An exposed tryptophan, flanked in sequence by two arginines, marked the β-sheet site studied here. The target was a hydroxyisourate hydrolase from Actinomycetes, possibly a single domain of it, and the binder was a nanobody. All structures and outcomes were computed rather than measured, and real binding may differ.

Target sequence: MVLSVEVVDCSFGMAAADVGVVLTRQVGLRWRELASGRTGTDGRLAIWTEPTIDAGIYQLAVDLDGYYSILGAVPLHPRAVVEFRVADPDADLHLPLMVTSNSYLSYRGCG

Starting nanobody: QVQLQESGGGLVQPGGSLRLSCAASGTLSISPYMGWYRQAPGKERELVASILGVDRLDYAESVEGRFTISRDNVKNTLYLQMNSLKPEDTAMYYCRDIFRDSWGQGTQVTVSS

Predicted starting complex, target first:
Amino acid sequence: MVLSVEVVDCSFGMAAADVGVVLTRQVGLRWRELASGRTGTDGRLAIWTEPTIDAGIYQLAVDLDGYYSILGAVPLHPRAVVEFRVADPDADLHLPLMVTSNSYLSYRGCG
Amino acid sequence: QVQLQESGGGLVQPGGSLRLSCAASGTLSISPYMGWYRQAPGKERELVASILGVDRLDYAESVEGRFTISRDNVKNTLYLQMNSLKPEDTAMYYCRDIFRDSWGQGTQVTVSS
Repeated sequence: MVLSVEVVDCSFGMAAADVGVVLTRQVGLRWRELASGRTGTDGRLAIWTEPTIDAGIYQLAVDLDGYYSILGAVPLHPRAVVEFRVADPDADLHLPLMVTSNSYLSYRGCG
Repeated sequence: QVQLQESGGGLVQPGGSLRLSCAASGTLSISPYMGWYRQAPGKERELVASILGVDRLDYAESVEGRFTISRDNVKNTLYLQMNSLKPEDTAMYYCRDIFRDSWGQGTQVTVSS
């Protein structure tokens, strides 16, 4: 599976570049880091997991403090955390995150 | 920005204990996504232990039950308590803020009989 993440700064209608992202997976009563990375200049990060991502419950964490500190702002949410289910580990998944300094919106995108 | 500095490494006999510290400085506090990594000579850097947000800990199988990761938010410091040390634990140990991809310089741990 390829998990693609996109972060868009909706205050200016532009890609949020160089934003820290961590993907974790629930394993029993514990959580494991599966991947981490930073968005590119297009605000995107593609995460390829080896071995194959299993069905299960995941969290995507996005570092808004880090991003907005470069812009000289203090965001309402220090980070965005999106818990989501992977039901079909063979299907690609696209997770856009639209952010402002006071809000974020997560949904399943086409991608 | 966060800057990280490890300390507390040294030479210890098998079965001994060490406590590593990772002091953070800069304009931001350490993130909730922090980890300890180690690299033995000729080997790849590997995860030892991590804090993955609030109350979520992950340990490498080789250290589980022997090592404990913790943090002190007042001191802005990450810790690794290492007990029952074995020669295979010999490595350079690094602190990382995963969100910011910031690494410390490392502290050497040597377990030798």

Residues were numbered sequentially along each chain, without an antibody scheme. In the starting complex, Phe99 of the binder's CDR3 lay against target Gly20, Val22, Ala61, Val62, Asp63 and Arg79 and made a backbone hydrogen bond to Arg38, while its neighbour Arg100 paired with target Asp63. In CDR1, Tyr33 covered target Val22 and Ala61, Pro32 met target Arg79, and Leu28 reached target Ser69. In CDR2, Leu52 rested on target Thr24, Arg32 and Glu33, and Arg56 lay along the target tryptophan, Trp31. Framework Glu64 formed a salt bridge with target Arg30. Each mutant was made from, and compared with, the best design so far.

The R56F/L57Y/R100S mutant showed poorer predicted binding than the starting design. Binder Phe56 still lay against target Trp31 but could not make the arginine's hydrogen bond to target Gln59, and Tyr57 stayed as peripheral as the leucine. Ser100 gave up the salt bridge to target Asp63. These polar losses may have outweighed a new hydrogen bond from binder Arg96 to target Ser36.

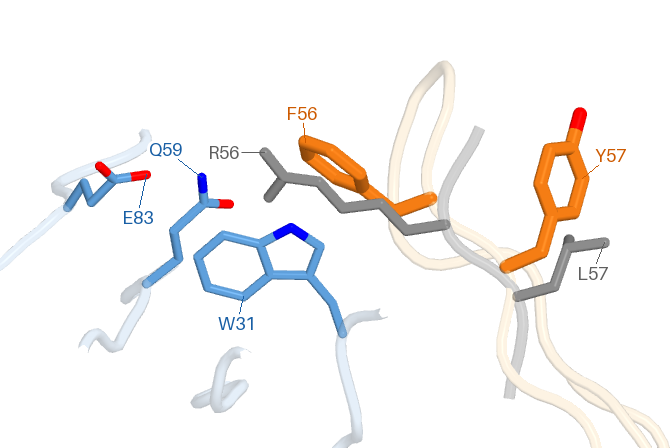
R56F/L57Y beside target Trp31, Gln59 and Glu83, with old side chains in gray, new ones in orange and target residues in blue. Only one of the repeated predictions is pictured each time, with dashes for its possible hydrogen bonds; the text goes by what most predictions agree on, which may be fewer bonds.

With Y59K, recognition of the target was predicted to deteriorate sharply. Tyr59 of the binder's CDR2 had no persistent contact with the target, yet the lysine mutant could not be placed reliably. The contacts did not explain this result.

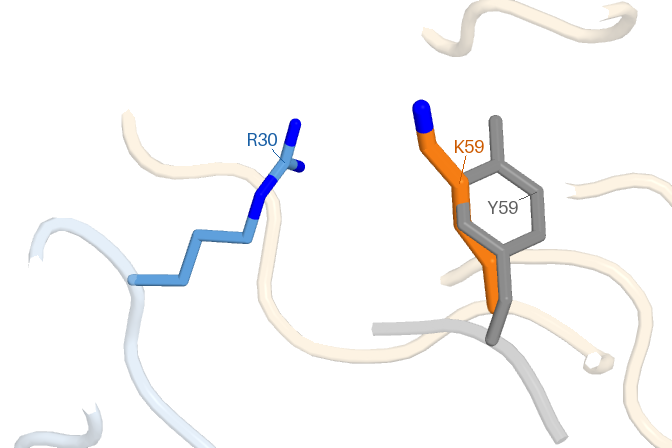
Y59K shown with target Arg30.

When D58E/I98P/R100G was introduced, the computed verdict was severe impairment, with no dependable binding mode. Binder Asp58 and Ile98 had only grazed the target, whereas Arg100 had paired with target Asp63. Besides removing that charge, placing proline and glycine on either side of Phe99 may have disturbed the shape of CDR3.

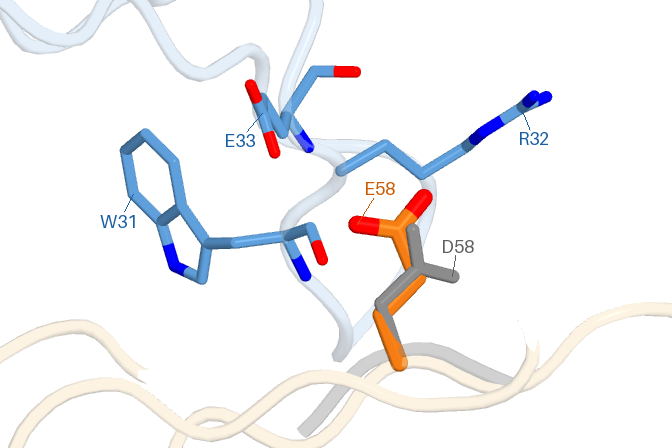
D58E laid onto the earlier design's pose, beside target Trp31, Arg32 and Glu33.

Mutant R96F had far lower predicted affinity than the best design so far. Arg96 of CDR3 had made only light contact with target Ser36, but its replacement left the complex uncertain. A rigid, nonpolar ring probably suited the polar surface around target Glu33 and Ser36 poorly.

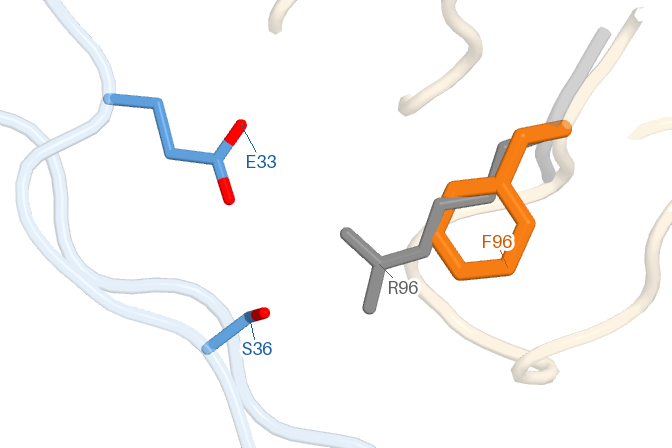
R96F beside target Glu33 and Ser36.

The F99R mutant showed much poorer modelled binding and adopted no convincing orientation. The binder's phenylalanine had covered the largely nonpolar patch of target Gly20, Val22, Ala61 and Val62. Arginine would have brought a charge onto that patch, near target Arg79, probably at a cost that target Asp63 could not repay.

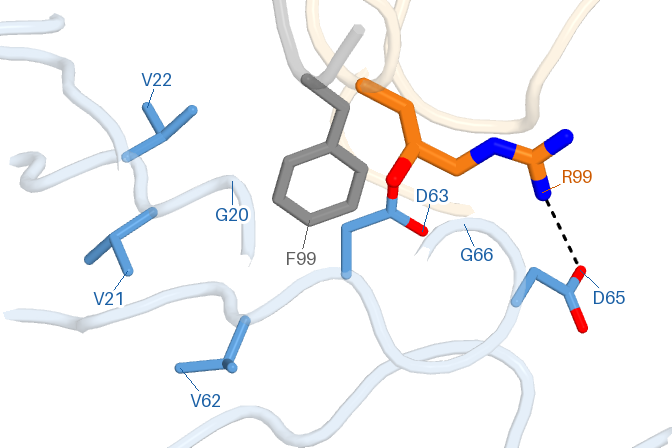
F99R among target Gly20, Val22, Val62, Asp63 and their neighbours.

Once Y33R/Y59W was made, recognition was expected to deteriorate greatly, and the nanobody's position became doubtful. Binder Tyr33 had shielded target Val22 and Ala61, a task likely to suit a ring better than a charged group. However, binder position 59 had already proved sensitive despite lacking stable contacts, so either substitution could have been responsible.

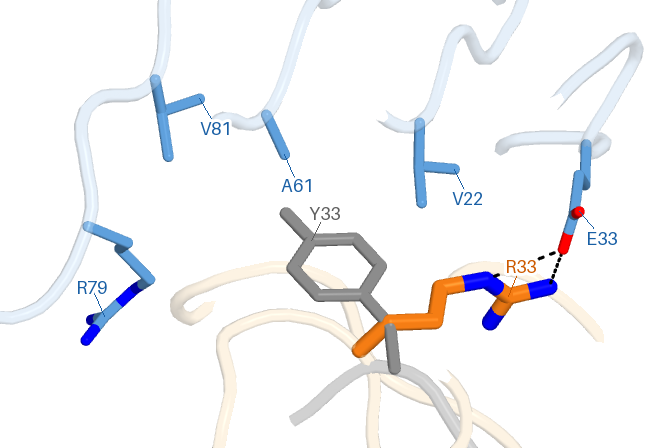
Y33R near target Val22, Glu33, Ala61, Arg79 and Val81.

For D101R, the predicted verdict was impairment. Asp101 of CDR3 had brushed target Arg38, and the new arginine pressed against it, bringing like charges together. Repulsion was a plausible cause, and the new bonds from binder Arg96 to target Glu33 and Ser36 apparently did not compensate.

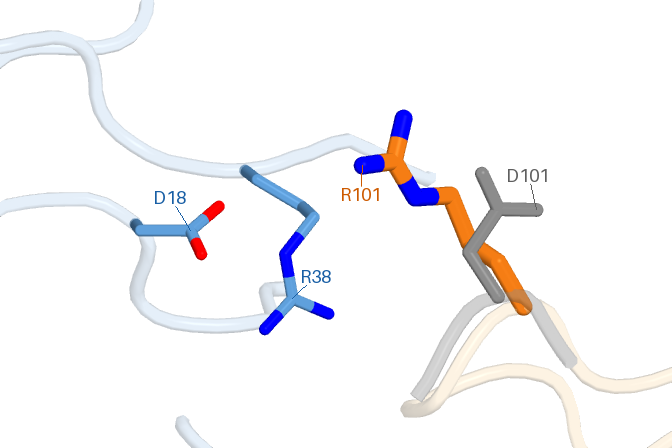
D101R with target Asp18 and Arg38.

Mutant P32E/R56Q/I98L had higher predicted affinity than the starting design and replaced it as the best design so far. Where proline had simply touched target Arg79, binder Glu32 formed a salt bridge, although it also approached the like charge of target Asp65. Leu98 settled against target Val22, Glu33 and Ser36, which isoleucine had scarcely reached. Gln56 kept the contact with target Trp31 but lost the hydrogen bond to target Gln59. Elsewhere, binder Tyr37 and Arg96 gained hydrogen bonds to target Glu33 and Ser36 respectively, while binder Arg100 lost its salt bridge. The new charge pair and closer packing were both credible contributors, but neither was tested alone.

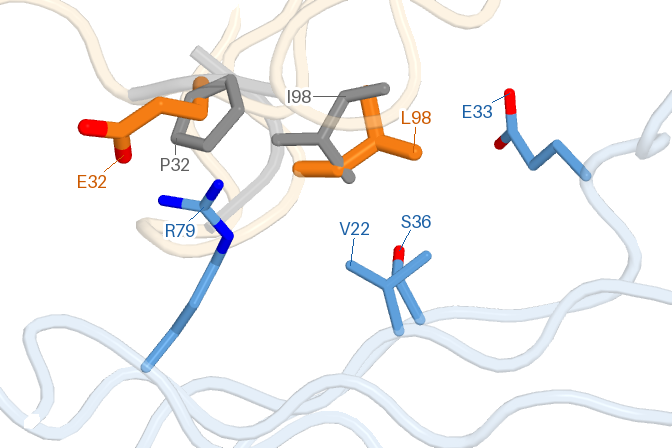
I98L and P32E with target Val22, Glu33, Ser36 and Arg79.

The L52R/V54I mutant showed poorer predicted binding than this new design. Binder Leu52 had rested on target Thr24, Trp31, Arg32 and Glu33. Arginine instead reached target Arg79 and Val81 and hydrogen-bonded to target Gln59, while binder Gln56 left Trp31. Position 54 stayed clear of the target, so the lost packing and the approach to a positive charge were the likelier causes.

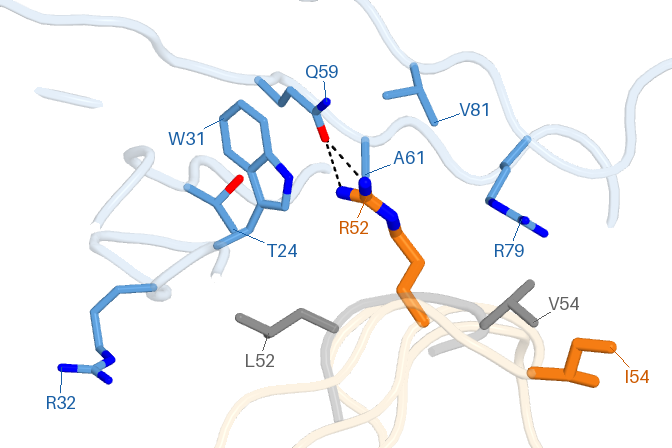
L52R/V54I with target residues including Thr24, Trp31, Gln59 and Arg79.

With Y33F/S50R/D101F, modelled recognition deteriorated severely, and no trustworthy complex emerged. The binder lost the Tyr33 hydroxyl and the acidic side chain lying against target Arg38, while the small Ser50, close to target Glu33, became a long arginine. Crowding at position 50 was possible, but the three effects could not be separated.

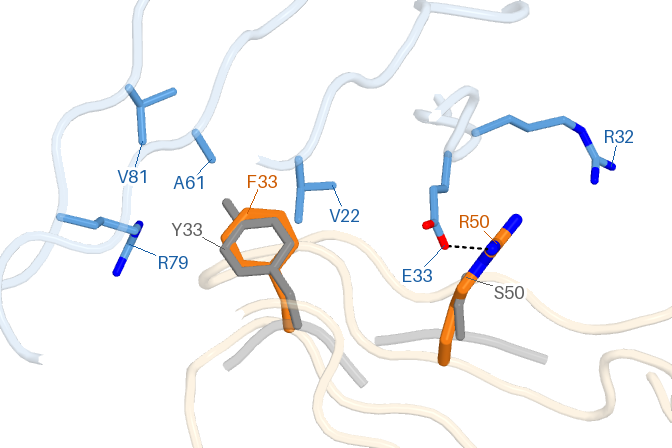
Y33F/S50R near target Val22, Arg32, Glu33, Ala61 and Arg79.

When L52G/Y59F was introduced, the computed result was a large impairment. Glycine abolished the packing of binder Leu52 on target Thr24 and Trp31 through Glu33, whereas Phe59 skimmed target Arg30 much as tyrosine had. The missing leucine offered the simplest explanation, although a cost from removing the hydroxyl could not be excluded.

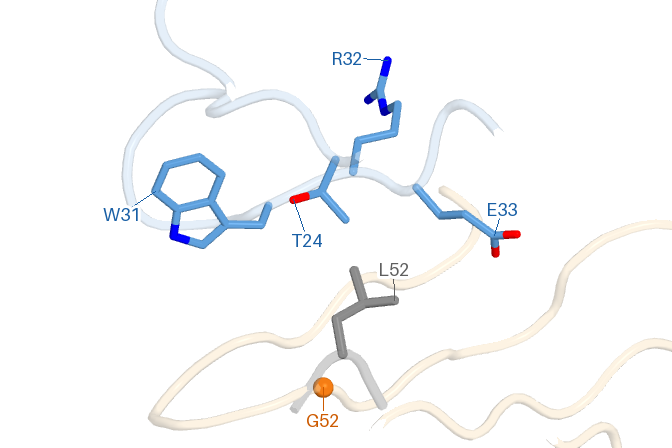
L52G beside target Thr24, Trp31, Arg32 and Glu33.

For Y33F/L98F, predicted affinity was lower than that of the best design so far. Binder Phe33 still covered target Val22 and Ala61 and also reached Arg79, while Phe98 retained target Val22 and Glu33 but lost Ser36. The ring at 98 may have fitted less well than leucine, or the tyrosine hydroxyl may have mattered.

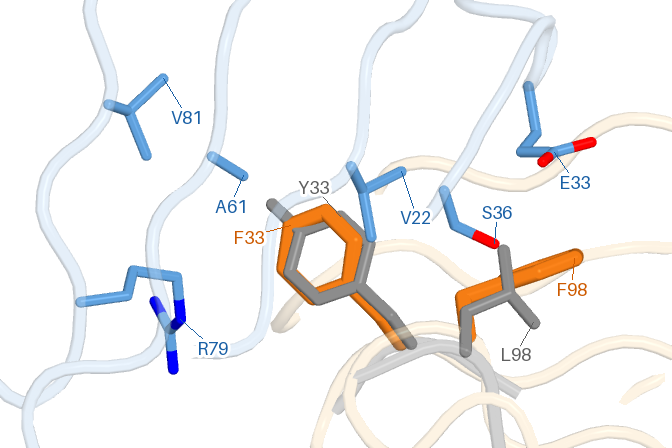
Y33F/L98F with target Val22, Glu33, Ser36, Ala61 and Arg79.

The Y33I/L52D/D58Y mutant showed far poorer computed binding, without a well-defined position on the target. It removed the binder's ring over target Val22 and Ala61, put an acid in place of the leucine beside target Glu33, and eliminated a salt bridge that binder Asp58 by then made with target Arg32. Any of these could have contributed.

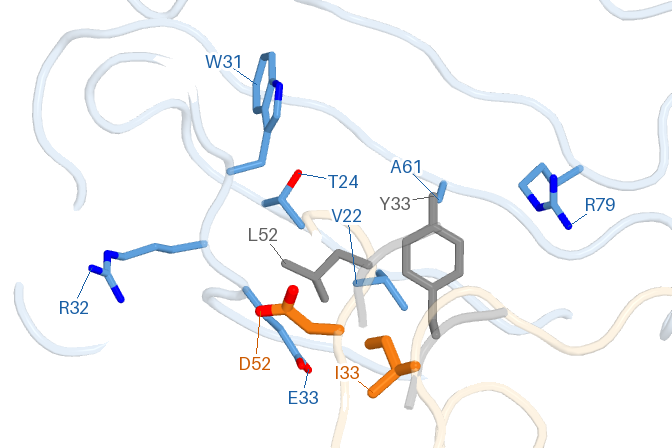
Y33I/L52D among target residues including Val22, Thr24, Trp31 and Glu33.

Once Y33W/F99N/R100F was made, recognition was predicted to worsen greatly, and no reliable arrangement was found. Binder Arg100 had been marginal in this background, but Tyr33 and Phe99 had jointly covered target Val22 and Ala61. A small, polar asparagine probably could not replace Phe99, consistent with the F99R result, although the bulkier tryptophan may also have interfered.

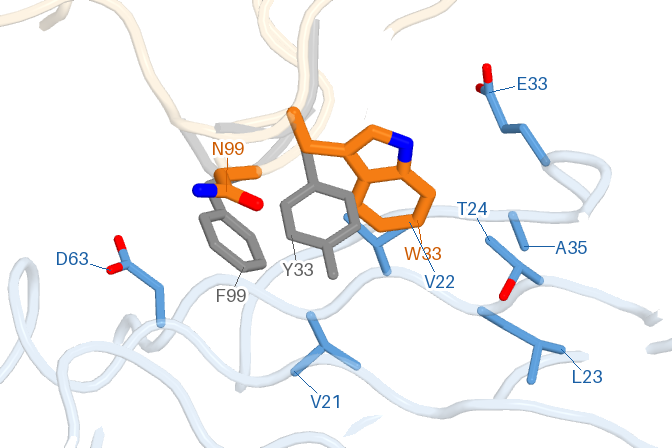
F99N and Y33W laid onto the earlier design's pose, near target Val22, Thr24, Glu33 and Asp63.

For S50T, the predicted verdict was improvement, and the substitution was carried forward. Serine and threonine at this CDR2 position both made only glancing contact with target Glu33, so that contact did not account for the gain. The added methyl group may have firmed up local packing while preserving the hydroxyl.

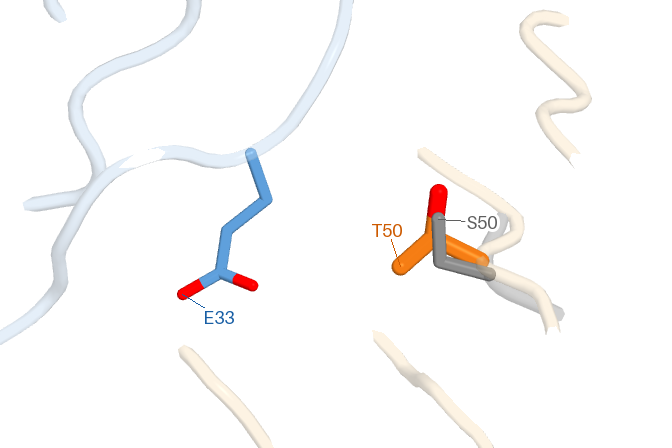
S50T beside target Glu33.

Mutant D58Q had much lower modelled affinity than the best design so far. Glutamine still lay against target Arg32 but lacked the aspartate's salt bridge. Binder Tyr33 and Asp101 also lost contact with target Arg79 and Arg38 respectively. Additional packing by binder Leu52 and a restored pairing of Arg100 with target Asp63 did not compensate, suggesting that a negative charge was important beside the target's arginine-rich strand.

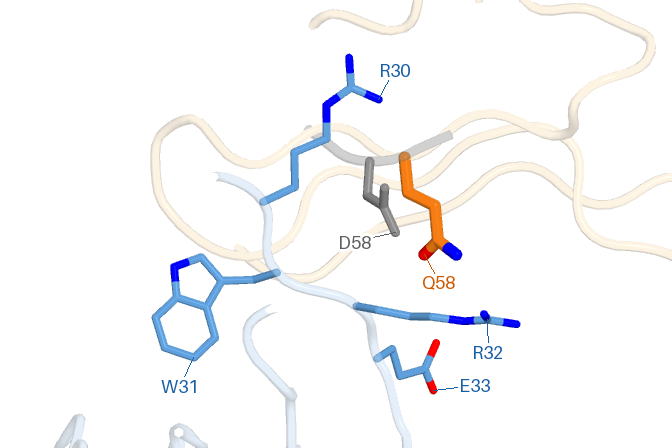
D58Q with target Arg30, Trp31, Arg32 and Glu33.

The V54G/R96K mutant showed better predicted binding and became the best design so far. Binder Lys96 kept the hydrogen bond to target Ser36 but lost the arginine's salt bridge to target Glu33. Gly54, like valine, made no lasting contact, although nearby Leu52 gained packing against target Trp31. Glycine may have let CDR2 settle more comfortably, but the gain could not be assigned to either substitution.

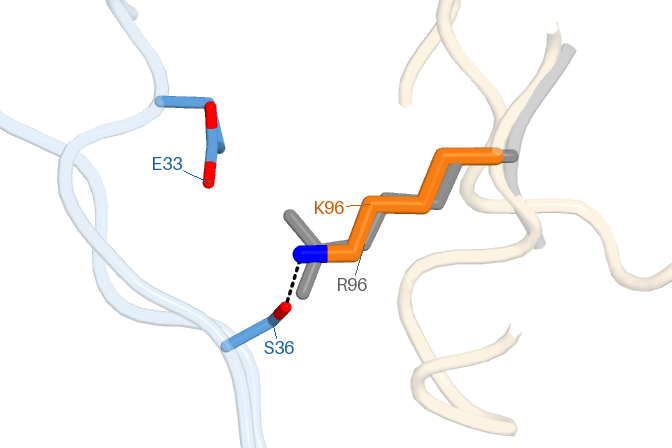
R96K beside target Glu33 and Ser36.

With L57F/L98V/R100N, recognition was expected to deteriorate steeply. The shorter Val98 still touched target Val22 and Glu33 but no longer reached Ser36, while binder positions 57 and 100 remained at the fringe. Target Trp31 lost its contact with binder Leu52 and gained one with Gln56. Reduced packing at 98 and 52 may have contributed, although these modest shifts did not fully explain so large a decline.

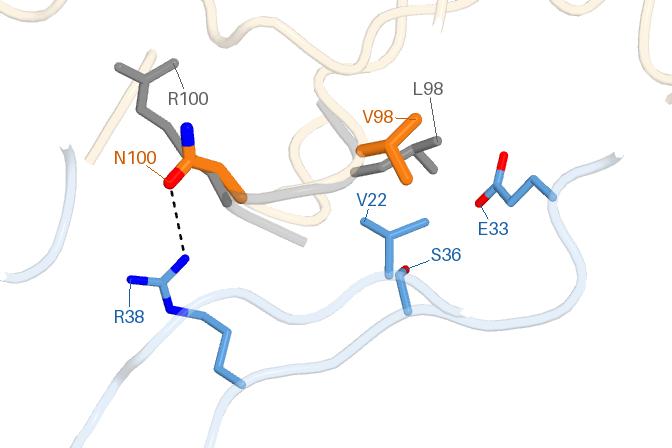
L98V/R100N with target Val22, Glu33, Ser36 and Arg38.

The best design overall therefore carried P32E/S50T/V54G/R56Q/R96K/I98L. It was predicted to bind far better than the starting nanobody, and its interface was modelled with confidence.

Final nanobody: QVQLQESGGGLVQPGGSLRLSCAASGTLSISEYMGWYRQAPGKERELVATILGGDQLDYAESVEGRFTISRDNVKNTLYLQMNSLKPEDTAMYYCKDLFRDSWGQGTQVTVSS

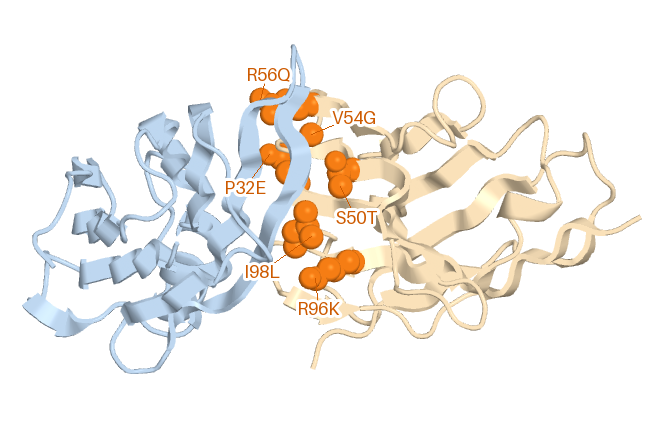
The whole final complex, with the target in pale blue, the binder in pale orange and the side chains that differ from the start as orange spheres.

Taken together, the predictions favored a hydrophobic centre surrounded by complementary polar groups. The centre consisted of the binder's aromatic Phe99 and Tyr33 over target Val22 and Ala61, with Leu98 spanning target Val22, Glu33 and Ser36, and Leu52 against target Trp31. Acidic binder residues met the target's arginines: Asp58 paired with Arg30 and Arg32, Glu64 with Arg30 and Glu32 with Arg79, while Asp101 lay against Arg38. Binder Tyr37 and Lys96 supplied hydrogen bonds to target Glu33 and Ser36, and threonine was preferred to serine at binder position 50. Single substitutions gave the clearest support for keeping Phe99, Asp58 and, despite its scant contact, Tyr59. The predictions disfavored positive charge at binder positions 59, 99 and 101, a nonpolar ring at 96, and loss of the charge at 58. Less conclusively, because other substitutions accompanied them, they also argued against replacing the binder's Tyr33, Leu52 or Leu98.